Client: The target is RelE, the cytotoxic translational repressor of a toxin-antitoxin system from Pseudomonadota: MLFMHTVVETPEYLSAAKKAGMTDGEREAAVEFLANNPDAGDIIPGTGGCRKVRIAKEGKGKSGGYRVITFYTMEDEPVFLLTVISKGKQANLTAAQKSDLKKGKGK

The starting antibody Fv, numbered sequentially along its heavy (H:) and light (L:) chains, is: VH: EVTLKESGPALVKPTQTLTLTCTFSGFSLNSPSGPVGWIRQPPGKALEWLANIGSDDDKYYNPSLKNRLTISKDTSKNQVVLTMTNMDPVDTATYYCARQHRLDSIVWGQGTMVTVSS VL: DIQMTQSPSSLSASVGDRVTITCLASEDISDDLAWYQQKPGKAPKLLIYAADNLVSGVPSRFSGSGSGTDYTLTISSLQPEDFATYYCQQLYGYPYTFGGGTKVEIK

Co-folded model of the target and the binder:
């Protein structure tokens, strides 16, 4: 099957993307990438199965970029974009952020 | 089907550097998903987590061993490599590599026994 | 580092017995706990993830419970194939520490 998955940009993600300074082009690129690679990234402990996905920052080379936090369970389900952090501003999720993700995506 | 296989020396002398390789089949390390880690188990003793390398090349080490460990990927060979310096007889253990792509699933290698002895 | 204190270190039981194994974490690990079964000469096998979620294909006689710092693995009716060593592992924070193990032996 040559399928692209549905990608859902949640309100929380859109707010965080604006705060992180993601351009419309960067958001579109993230959607396209995740639609073709729904299980991309690494499981984040403490989040109930969320993944951390590195998305490149336009015009600045390979280092840096964004870490988009996703949730994806099955091939016939959408990929949910839950939040995003800028690598230069925050290296890792805090315990509070992990707890919020576990609570929010399951509730 | 994803499988992992550890390879490296069965015998290492004290003070030498151990290099272990985890080779993947059924999965490409060029894929943007799934961290790979190393765990060891001394004979008759508990499991000890050593290190992880993420799909984004972020690296994490057990702090009790951090100055002795280096983890890296060679995507062209589909391998993850662990290096451990200054080996000591207490480091005698079975060494496993493992990959967890889903919260409900982890794939382990069969393990390789490393004995550290004069 | 988060210490995981597993008890008992060993136990003897008969087929059909109810077996309870505990892990105490030195701090709140927010249900980020896995249970493994290991037989001699084999790699560990994942039984329970996120404290109480049974892995598909694992028999329903296995269950996990607990929260915060106190976690329990229960085997409701021990079977001959369940004689093994069991480990908990916290996945809340690096280093991902294991409990000391519980060897379950035939009486």
């Amino acid at each position: 099957m040559l399928f692209m998955h549905t990608v859902v940009e949640t309100p929380e993600y859109l707010s965080a993307a604006k705060k992180a300074g993601m351009t419309d082009g960067e958001r579109e690129a993230a959607v396209e990438f995740l639609a073709n690679n729904p299980d991309a990234g690494d499981i984040i402990p403490g989040t109930g199965g969320c993944r951390k996905v590195r998305i490149a920052k336009e015009g600045k080379g390979k280092s840096g970029g964004y870490r988009v936090i996703t949730f994806y369970t099955m091939e016939d389900e959408p990929v949910f974009l839950l939040t995003v952090i800028s690598k230069g501003k925050q290296a890792n999720l805090t315990a509070a952020q992990k707890s919020d993700l576990k609570k929010g995506k399951g509730k | 089907e994803v499988t992992l296989k550890e390879s490296g020396p069965a015998l290492v002398k004290p003070t030498q550097t151990l290099t272990l390789t985890c080779t993947f089949s059924g999965f490409s390390l060029n894929s943007p998903s799934g961290p790979v880690g190393w765990i060891r188990q001394p004979p008759g003793k508990a499991l000890e987590w050593l290190a992880n390398i993420g799909s984004d090349d972020d690296k994490y080490y057990n702090p009790s061993l951090k100055n002795r460990l280096t983890i890296s990927k060679d995507t062209s060979k589909n391998q993850v490599v662990l290096t451990m310096t200054n080996m000591d007889p207490v480091d005698t253990a079975t060494y496993y590599c493992a990959r967890q792509h889903r919260l409900d699933s982890i794939v382990w290698g069969q393990g390789t026994m490393v004995t550290v002895s004069s | 580092d988060i210490q995981m204190t597993q008890s008992p270190s060993s136990l003897s039981a008969s087929v059909g017995d109810r077996v309870t194994i505990t892990c105490l974490a030195s701090e709140d690990i927010s249900d980020d706990l896995a249970w493994y079964q290991q037989k001699p000469g084999k790699a560990p096998k994942l039984l329970i993830y996120a404290a109480d979620n049974l892995v598909s294909g694992v028999p329903s006689r296995f269950s996990g419970s607990g929260s915060g710092t106190d976690y329990t693995l229960t085997i409701s009716s021990l079977q001959p194939e369940d004689f093994a060593t069991y480990y908990c592992q916290q996945l809340y924070g690096y280093p991902y520490t294991f409990g000391g193990g519980t060897k379950v032996e035939i009486k």

Consultant: All structures and binding effects here are computed, not measured.

Client: Would isoleucine in place of H:Asn30 and histidine in place of L:Asp32 make a stronger or weaker candidate?

Consultant: Neither, by prediction, so the start remains the working design. Histidine trades a hydrogen bond to the target's Gly46 backbone for bonds to its Thr47 and Gly48 backbones, perhaps an even exchange. H:30 has no lasting contact either way.

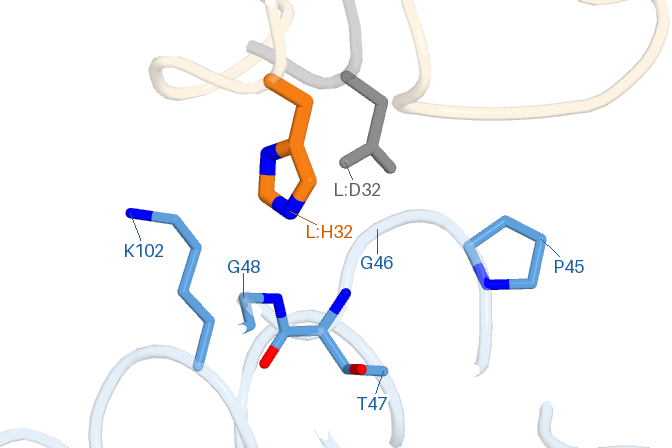
Histidine (orange) in place of L:Asp32 (gray), with target Gly46, Thr47 and Gly48 (blue). In every panel, a dashed line is a polar contact in that particular model; the text counts only contacts that most of the models share.

Client: How do leucine in place of H:Pro32, glutamine in place of H:Tyr60 and isoleucine in place of L:Tyr92 change affinity?

Consultant: Predicted affinity is about unchanged, and none is kept. Leucine gives up proline's packing against target Phe33, Asn37 and Ala40, suggesting that patch contributes little. Both tyrosines only graze the target beforehand.

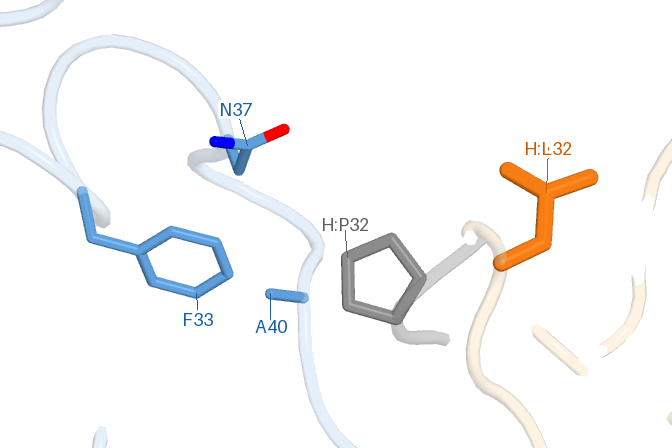
Leucine in place of H:Pro32, with target Phe33, Asn37 and Ala40.

Client: Is the binder stronger with phenylalanine in place of H:Asp56, alanine in place of L:Ser30 and threonine in place of L:Asp32?

Consultant: No, it is predicted to be far weaker, with no reliable binding arrangement. Phenylalanine cannot reproduce aspartate's salt bridge to target Lys52. That may be the cause, though the replaced light-chain residues also bond to target Lys102 and Gly46.

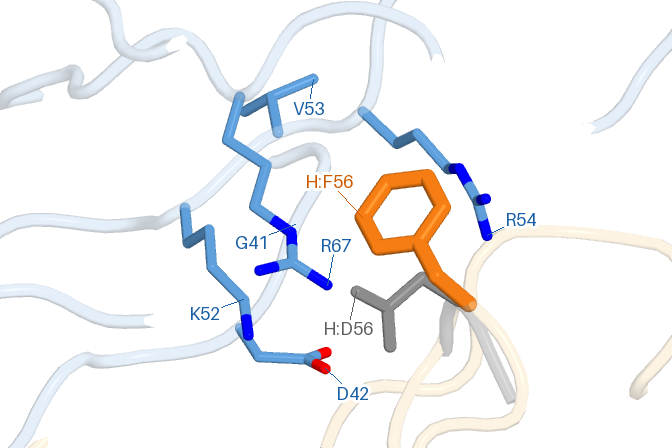
Phenylalanine in place of H:Asp56, laid onto the earlier pose, with target Lys52, Arg54 and Arg67.

Client: Do serine in place of H:Tyr60 and phenylalanine in place of L:Tyr96 make the association less stable?

Consultant: No, modelled stability is about the same, and the working design stands. Phenylalanine rests against target Pro45 as tyrosine does, so the hydroxyl looks dispensable. Serine loses only glancing contacts with target Lys52 and Asn92.

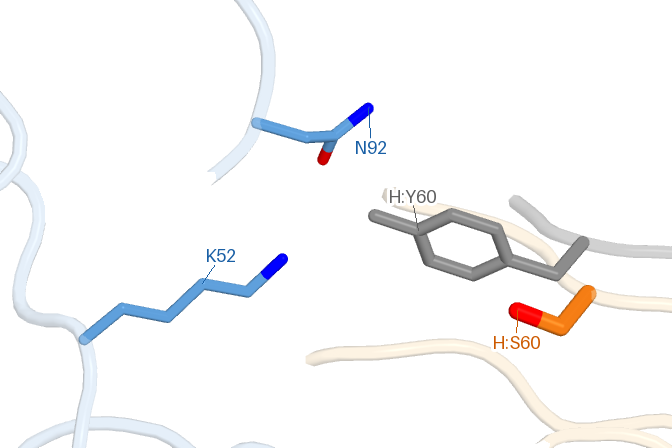
Serine in place of H:Tyr60, with target Lys52 and Asn92.

Client: With tyrosine in place of H:Pro35 and glutamate in place of L:Leu91, is the antibody a weaker or stronger partner?

Consultant: Much weaker, the predictions suggest, and it cannot be confidently placed. Proline sits against target Asp42, where tyrosine may be too bulky. Glutamate would put a charge near target Pro45 and Gly46, which cannot balance it.

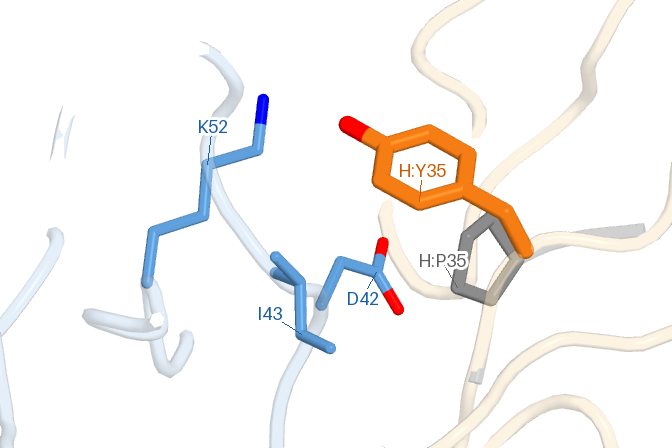
Tyrosine in place of H:Pro35, with target Asp42, Ile43 and Lys52.

Client: Would tryptophan in place of both L:Asp32 and L:Tyr92, plus isoleucine in place of L:Tyr96, strengthen or weaken binding?

Consultant: Expected binding weakens greatly, leaving no dependable pose. L:Asp32 and L:Tyr96 normally meet the target loop at Gly46 and Pro45, and two large rings nearby might crowd it.

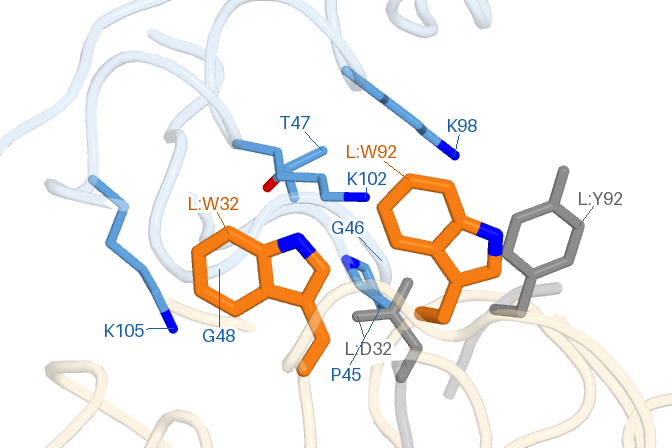
Tryptophans in place of L:Asp32 and L:Tyr92, with target Pro45, Gly46 and Lys102.

Client: What do threonine in place of H:Pro35 and glutamine in place of L:Tyr92 do to affinity?

Consultant: They raise predicted affinity, and both enter the working design. Threonine touches target Asp42 more lightly than proline. Glutamine brushes target Pro45, Gly46 and Lys102 instead of Ala95 and Lys98. These faint contacts don't explain the gain.

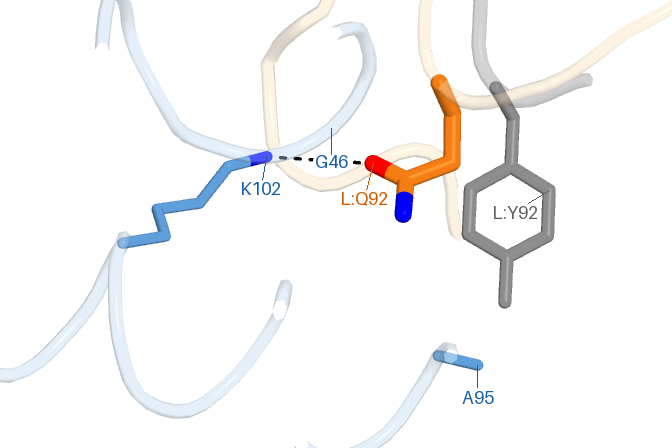
Glutamine in place of L:Tyr92, with target Gly46, Ala95 and Lys102.

Client: Is a candidate with proline in place of H:Leu103 and phenylalanine in place of L:Gln92 stronger than this working design?

Consultant: No, it is computed to be weaker. Proline retains packing against target Ile43, and phenylalanine engages target Ala95 and Lys98. The cost may lie elsewhere: H:Tyr60 and L:Ser30 lose hydrogen bonds to target Asn92 and Lys102, respectively.

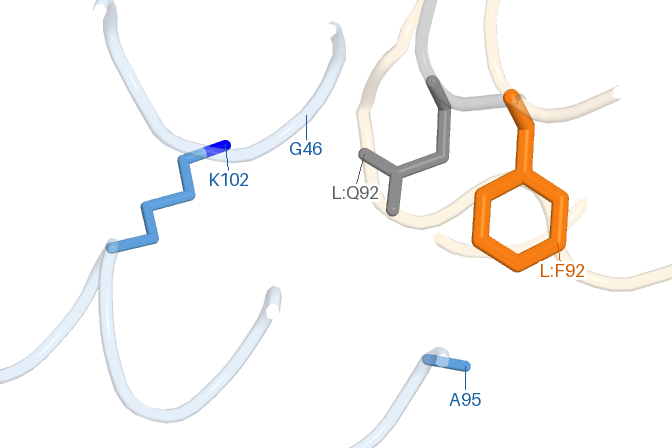
Phenylalanine in place of L:Gln92, with target Gly46, Ala95 and Lys102.

Client: Do arginine in place of H:Ser55 and leucine in place of H:Asp57 make the complex less stable?

Consultant: Yes, far less stable by prediction, with no convincing fit. In CDR-H2, the small serine hydrogen-bonds to target Asp42, while H:Asp57 has no regular partner. Arginine may be too long there, despite its complementary charge.

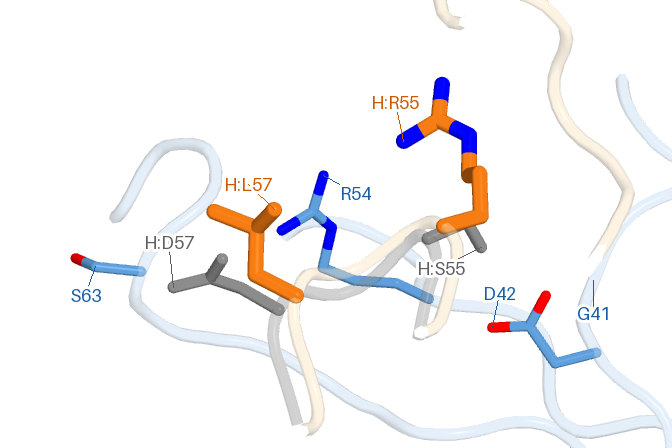
Arginine in place of H:Ser55 and leucine in place of H:Asp57, with target Asp42 and Arg54.

Client: Do asparagine in place of H:Thr35 and arginine in place of H:Asp56 give a weaker or stronger partner?

Consultant: A much weaker one in the model, with its position uncertain. H:Asp56 pairs with target Lys52 and Arg67, so reversing its charge probably turns attraction into repulsion. The asparagine, near target Asp42, could contribute too.

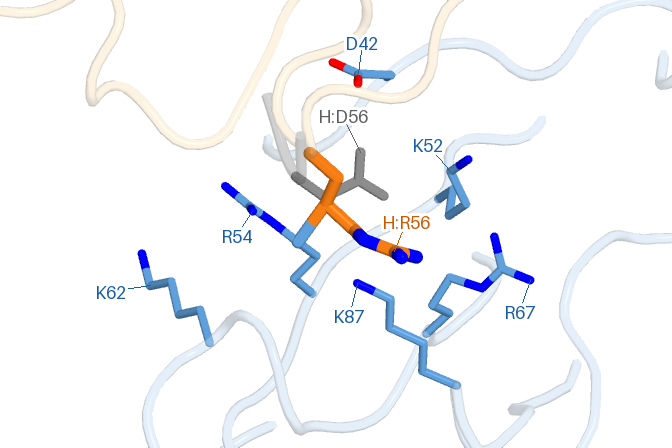
Arginine in place of H:Asp56, with target Lys52, Arg54 and Arg67.

Client: Would asparagine in place of H:Ser33 and tryptophan in place of H:Tyr60 make a stronger or weaker candidate?

Consultant: Weaker, by prediction. Serine's packing against target Ala40 disappears, as do tyrosine's hydrogen bonds to target Lys52 and Asn92. The starting design lacks those bonds, which may be why it tolerates replacing H:Tyr60.

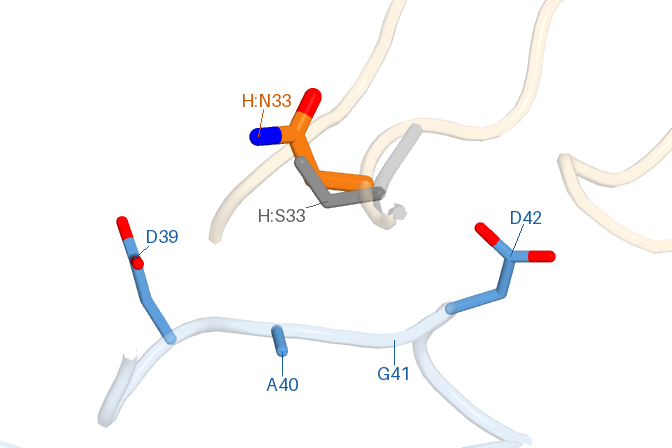
Asparagine in place of H:Ser33, with target Asp39, Ala40 and Gly41.

Client: How does affinity respond to tyrosine in place of H:Pro32 and aspartate in place of L:Gln92?

Consultant: It is expected to fall. Aspartate gains a salt bridge to target Lys102 and a backbone bond to Gly46, but tyrosine lacks proline's backbone bond to target Gly41. Several other heavy-chain contacts also go, and together the losses may outweigh the gains.

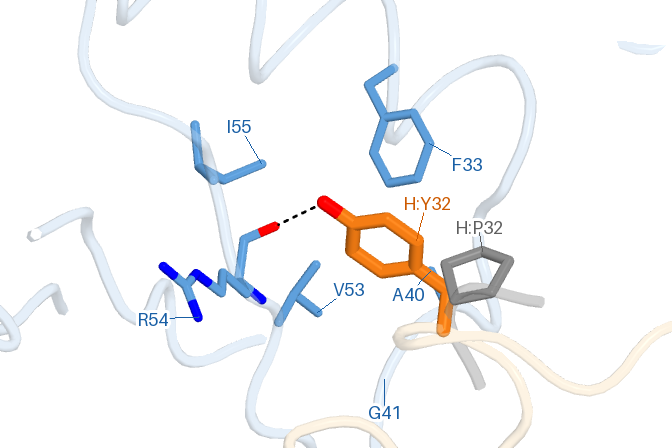
Tyrosine in place of H:Pro32, with target Phe33, Ala40 and Gly41.

Client: Is binding stronger with glutamine in place of L:Tyr94 and threonine in place of L:Tyr96?

Consultant: No, predicted binding is equivalent, so neither is kept. Threonine loses the packing against target Pro45, but glutamine bonds to that proline's backbone. The antibody shifts, bringing H:Trp49 and H:Asn52 against Pro45, which may offset contacts lost from CDR-H1.

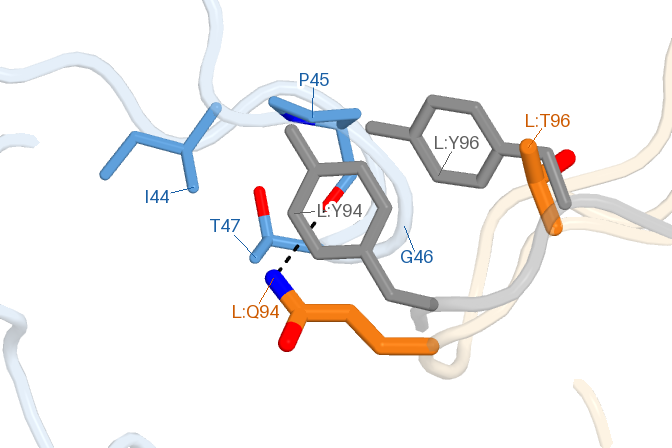
Glutamine in place of L:Tyr94 and threonine in place of L:Tyr96, with target Pro45 and Gly46 and the old binder laid onto the new pose.

Client: Do asparagines in place of H:Asp58 and L:Leu91 make the association less stable?

Consultant: Yes, computed stability drops. H:Asp58 forms salt bridges with target Lys52, Arg67 and Lys87, whereas asparagine, similar in shape but neutral, only skims Lys52. L:91 keeps its backbone bond to target Gly46, so the lost charge is the likelier cause.

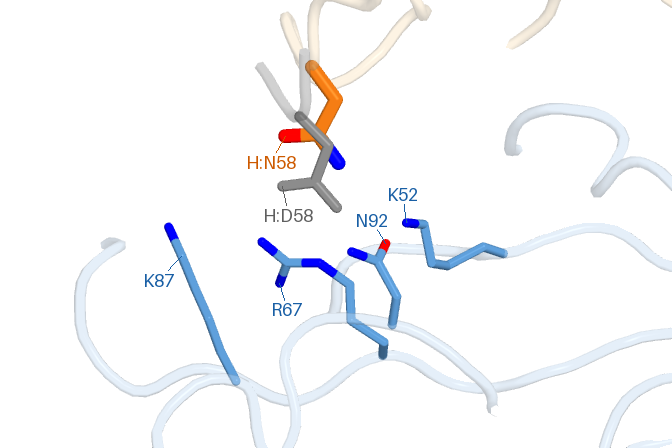
Asparagine in place of H:Asp58, with target Lys52, Arg67 and Lys87.

Client: With leucine in place of H:Gly54 and glycine in place of L:Asp31, is the antibody a weaker or stronger partner?

Consultant: Stronger, the predictions indicate, and both mutations join the working design. Leucine packs against target Asp42, which H:Gly54 hardly reaches, perhaps filling a gap. H:Thr35 and L:Gln92 gain hydrogen bonds to target Asp42 and Gly46, though some other contacts lapse. L:31 has no lasting contact.

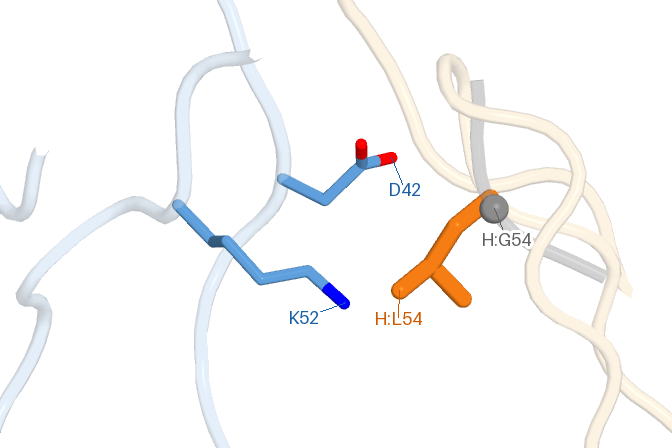
Leucine in place of H:Gly54, with target Asp42 and Lys52.

Client: Would isoleucine in place of H:Ser31, arginine in place of H:His101 and tyrosine in place of L:Leu91 make a stronger or weaker candidate?

Consultant: Stronger, as modelled, and all three are carried forward. In CDR-H3, arginine turns histidine's hydrogen bond with target Asp39 into a salt bridge and keeps the backbone bond to target Arg51. Tyrosine's backbone bonds to target Gly46, which leucine only grazes here. Either could explain the gain, while H:31 stays unengaged.

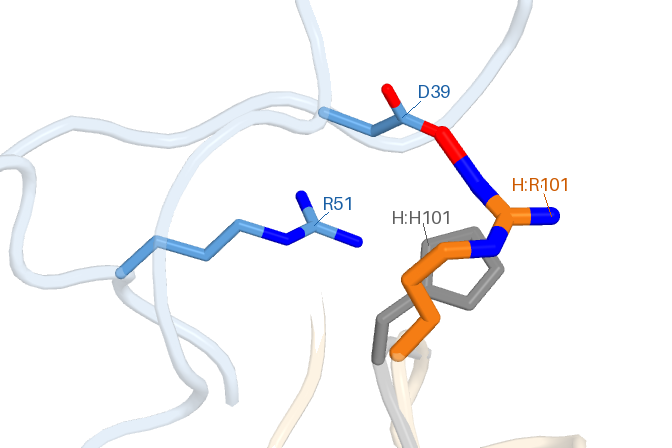
Arginine in place of H:His101, with target Asp39 and Arg51.

Client: How do glutamate in place of H:Ser33, isoleucine in place of H:Ser55 and methionine in place of L:Gly31 change affinity?

Consultant: They sharply lower predicted affinity, and no trustworthy pose emerges. The serines hydrogen-bond to the target's Asp39 backbone and Asp42. Glutamate may be repelled by that acidic stretch, and isoleucine lacks serine's hydroxyl. L:Gly31 merely brushes target Lys102.

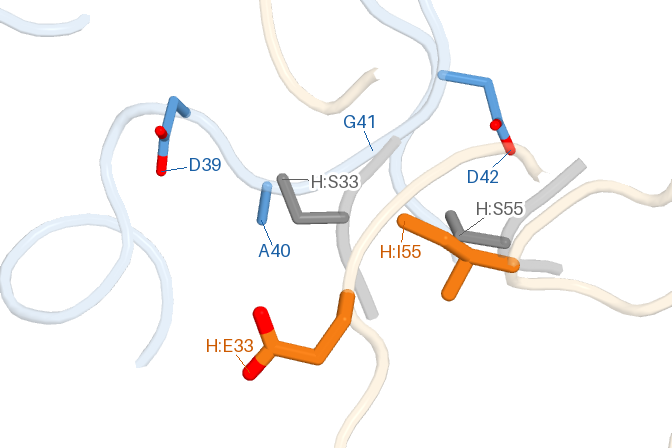
Isoleucine in place of H:Ser55 and glutamate in place of H:Ser33, with target Asp39 and Asp42.

Client: Which design comes out best?

Consultant: The one carrying H:Ile31, H:Thr35, H:Leu54, H:Arg101, L:Gly31, L:Tyr91 and L:Gln92. It is predicted to bind far better than the start, with a confidently modelled interface: VH: EVTLKESGPALVKPTQTLTLTCTFSGFSLNIPSGTVGWIRQPPGKALEWLANILSDDDKYYNPSLKNRLTISKDTSKNQVVLTMTNMDPVDTATYYCARQRRLDSIVWGQGTMVTVSS VL: DIQMTQSPSSLSASVGDRVTITCLASEDISGDLAWYQQKPGKAPKLLIYAADNLVSGVPSRFSGSGSGTDYTLTISSLQPEDFATYYCQQYQGYPYTFGGGTKVEIK

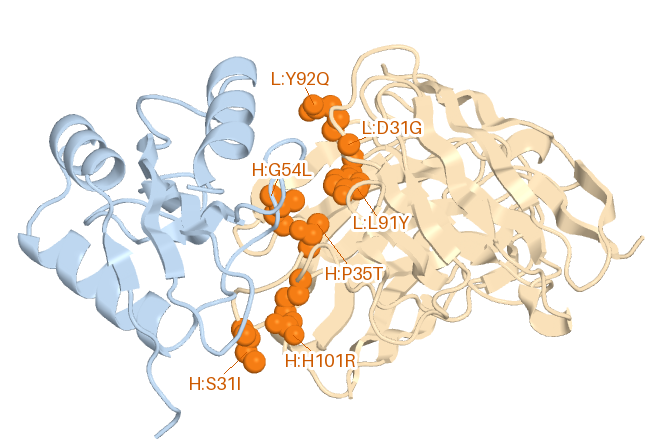
The final complex, with the target pale blue, the binder pale orange and side chains that differ from the start as orange spheres.

Client: What does this target want from a binder?

Consultant: The predictions favor following the target loop from Asp39 to Gly46 while matching nearby charges. Target Asp39 suits a positive partner, H:Arg101. Asp42 suits small hydroxyl side chains, H:Thr35 and H:Ser55, with H:Leu54 packed alongside. The basic patch of target Lys52, Arg67 and Lys87 favors the acids H:Asp56 and H:Asp58.

In the light chain, the favored design sets the rings of L:Tyr94 and L:Tyr96 against target Pro45, though these seem replaceable. It bonds to target Gly46 through the backbones of L:Tyr91 and L:Gln92, and pairs L:Asp32 with target Lys102.

The predictions argue against removing the charge at H:56 or H:58, enlarging H:Ser33 or H:Ser55, or putting a bulky ring at H:35. Every candidate combines mutations, so these preferences for individual positions remain inferences.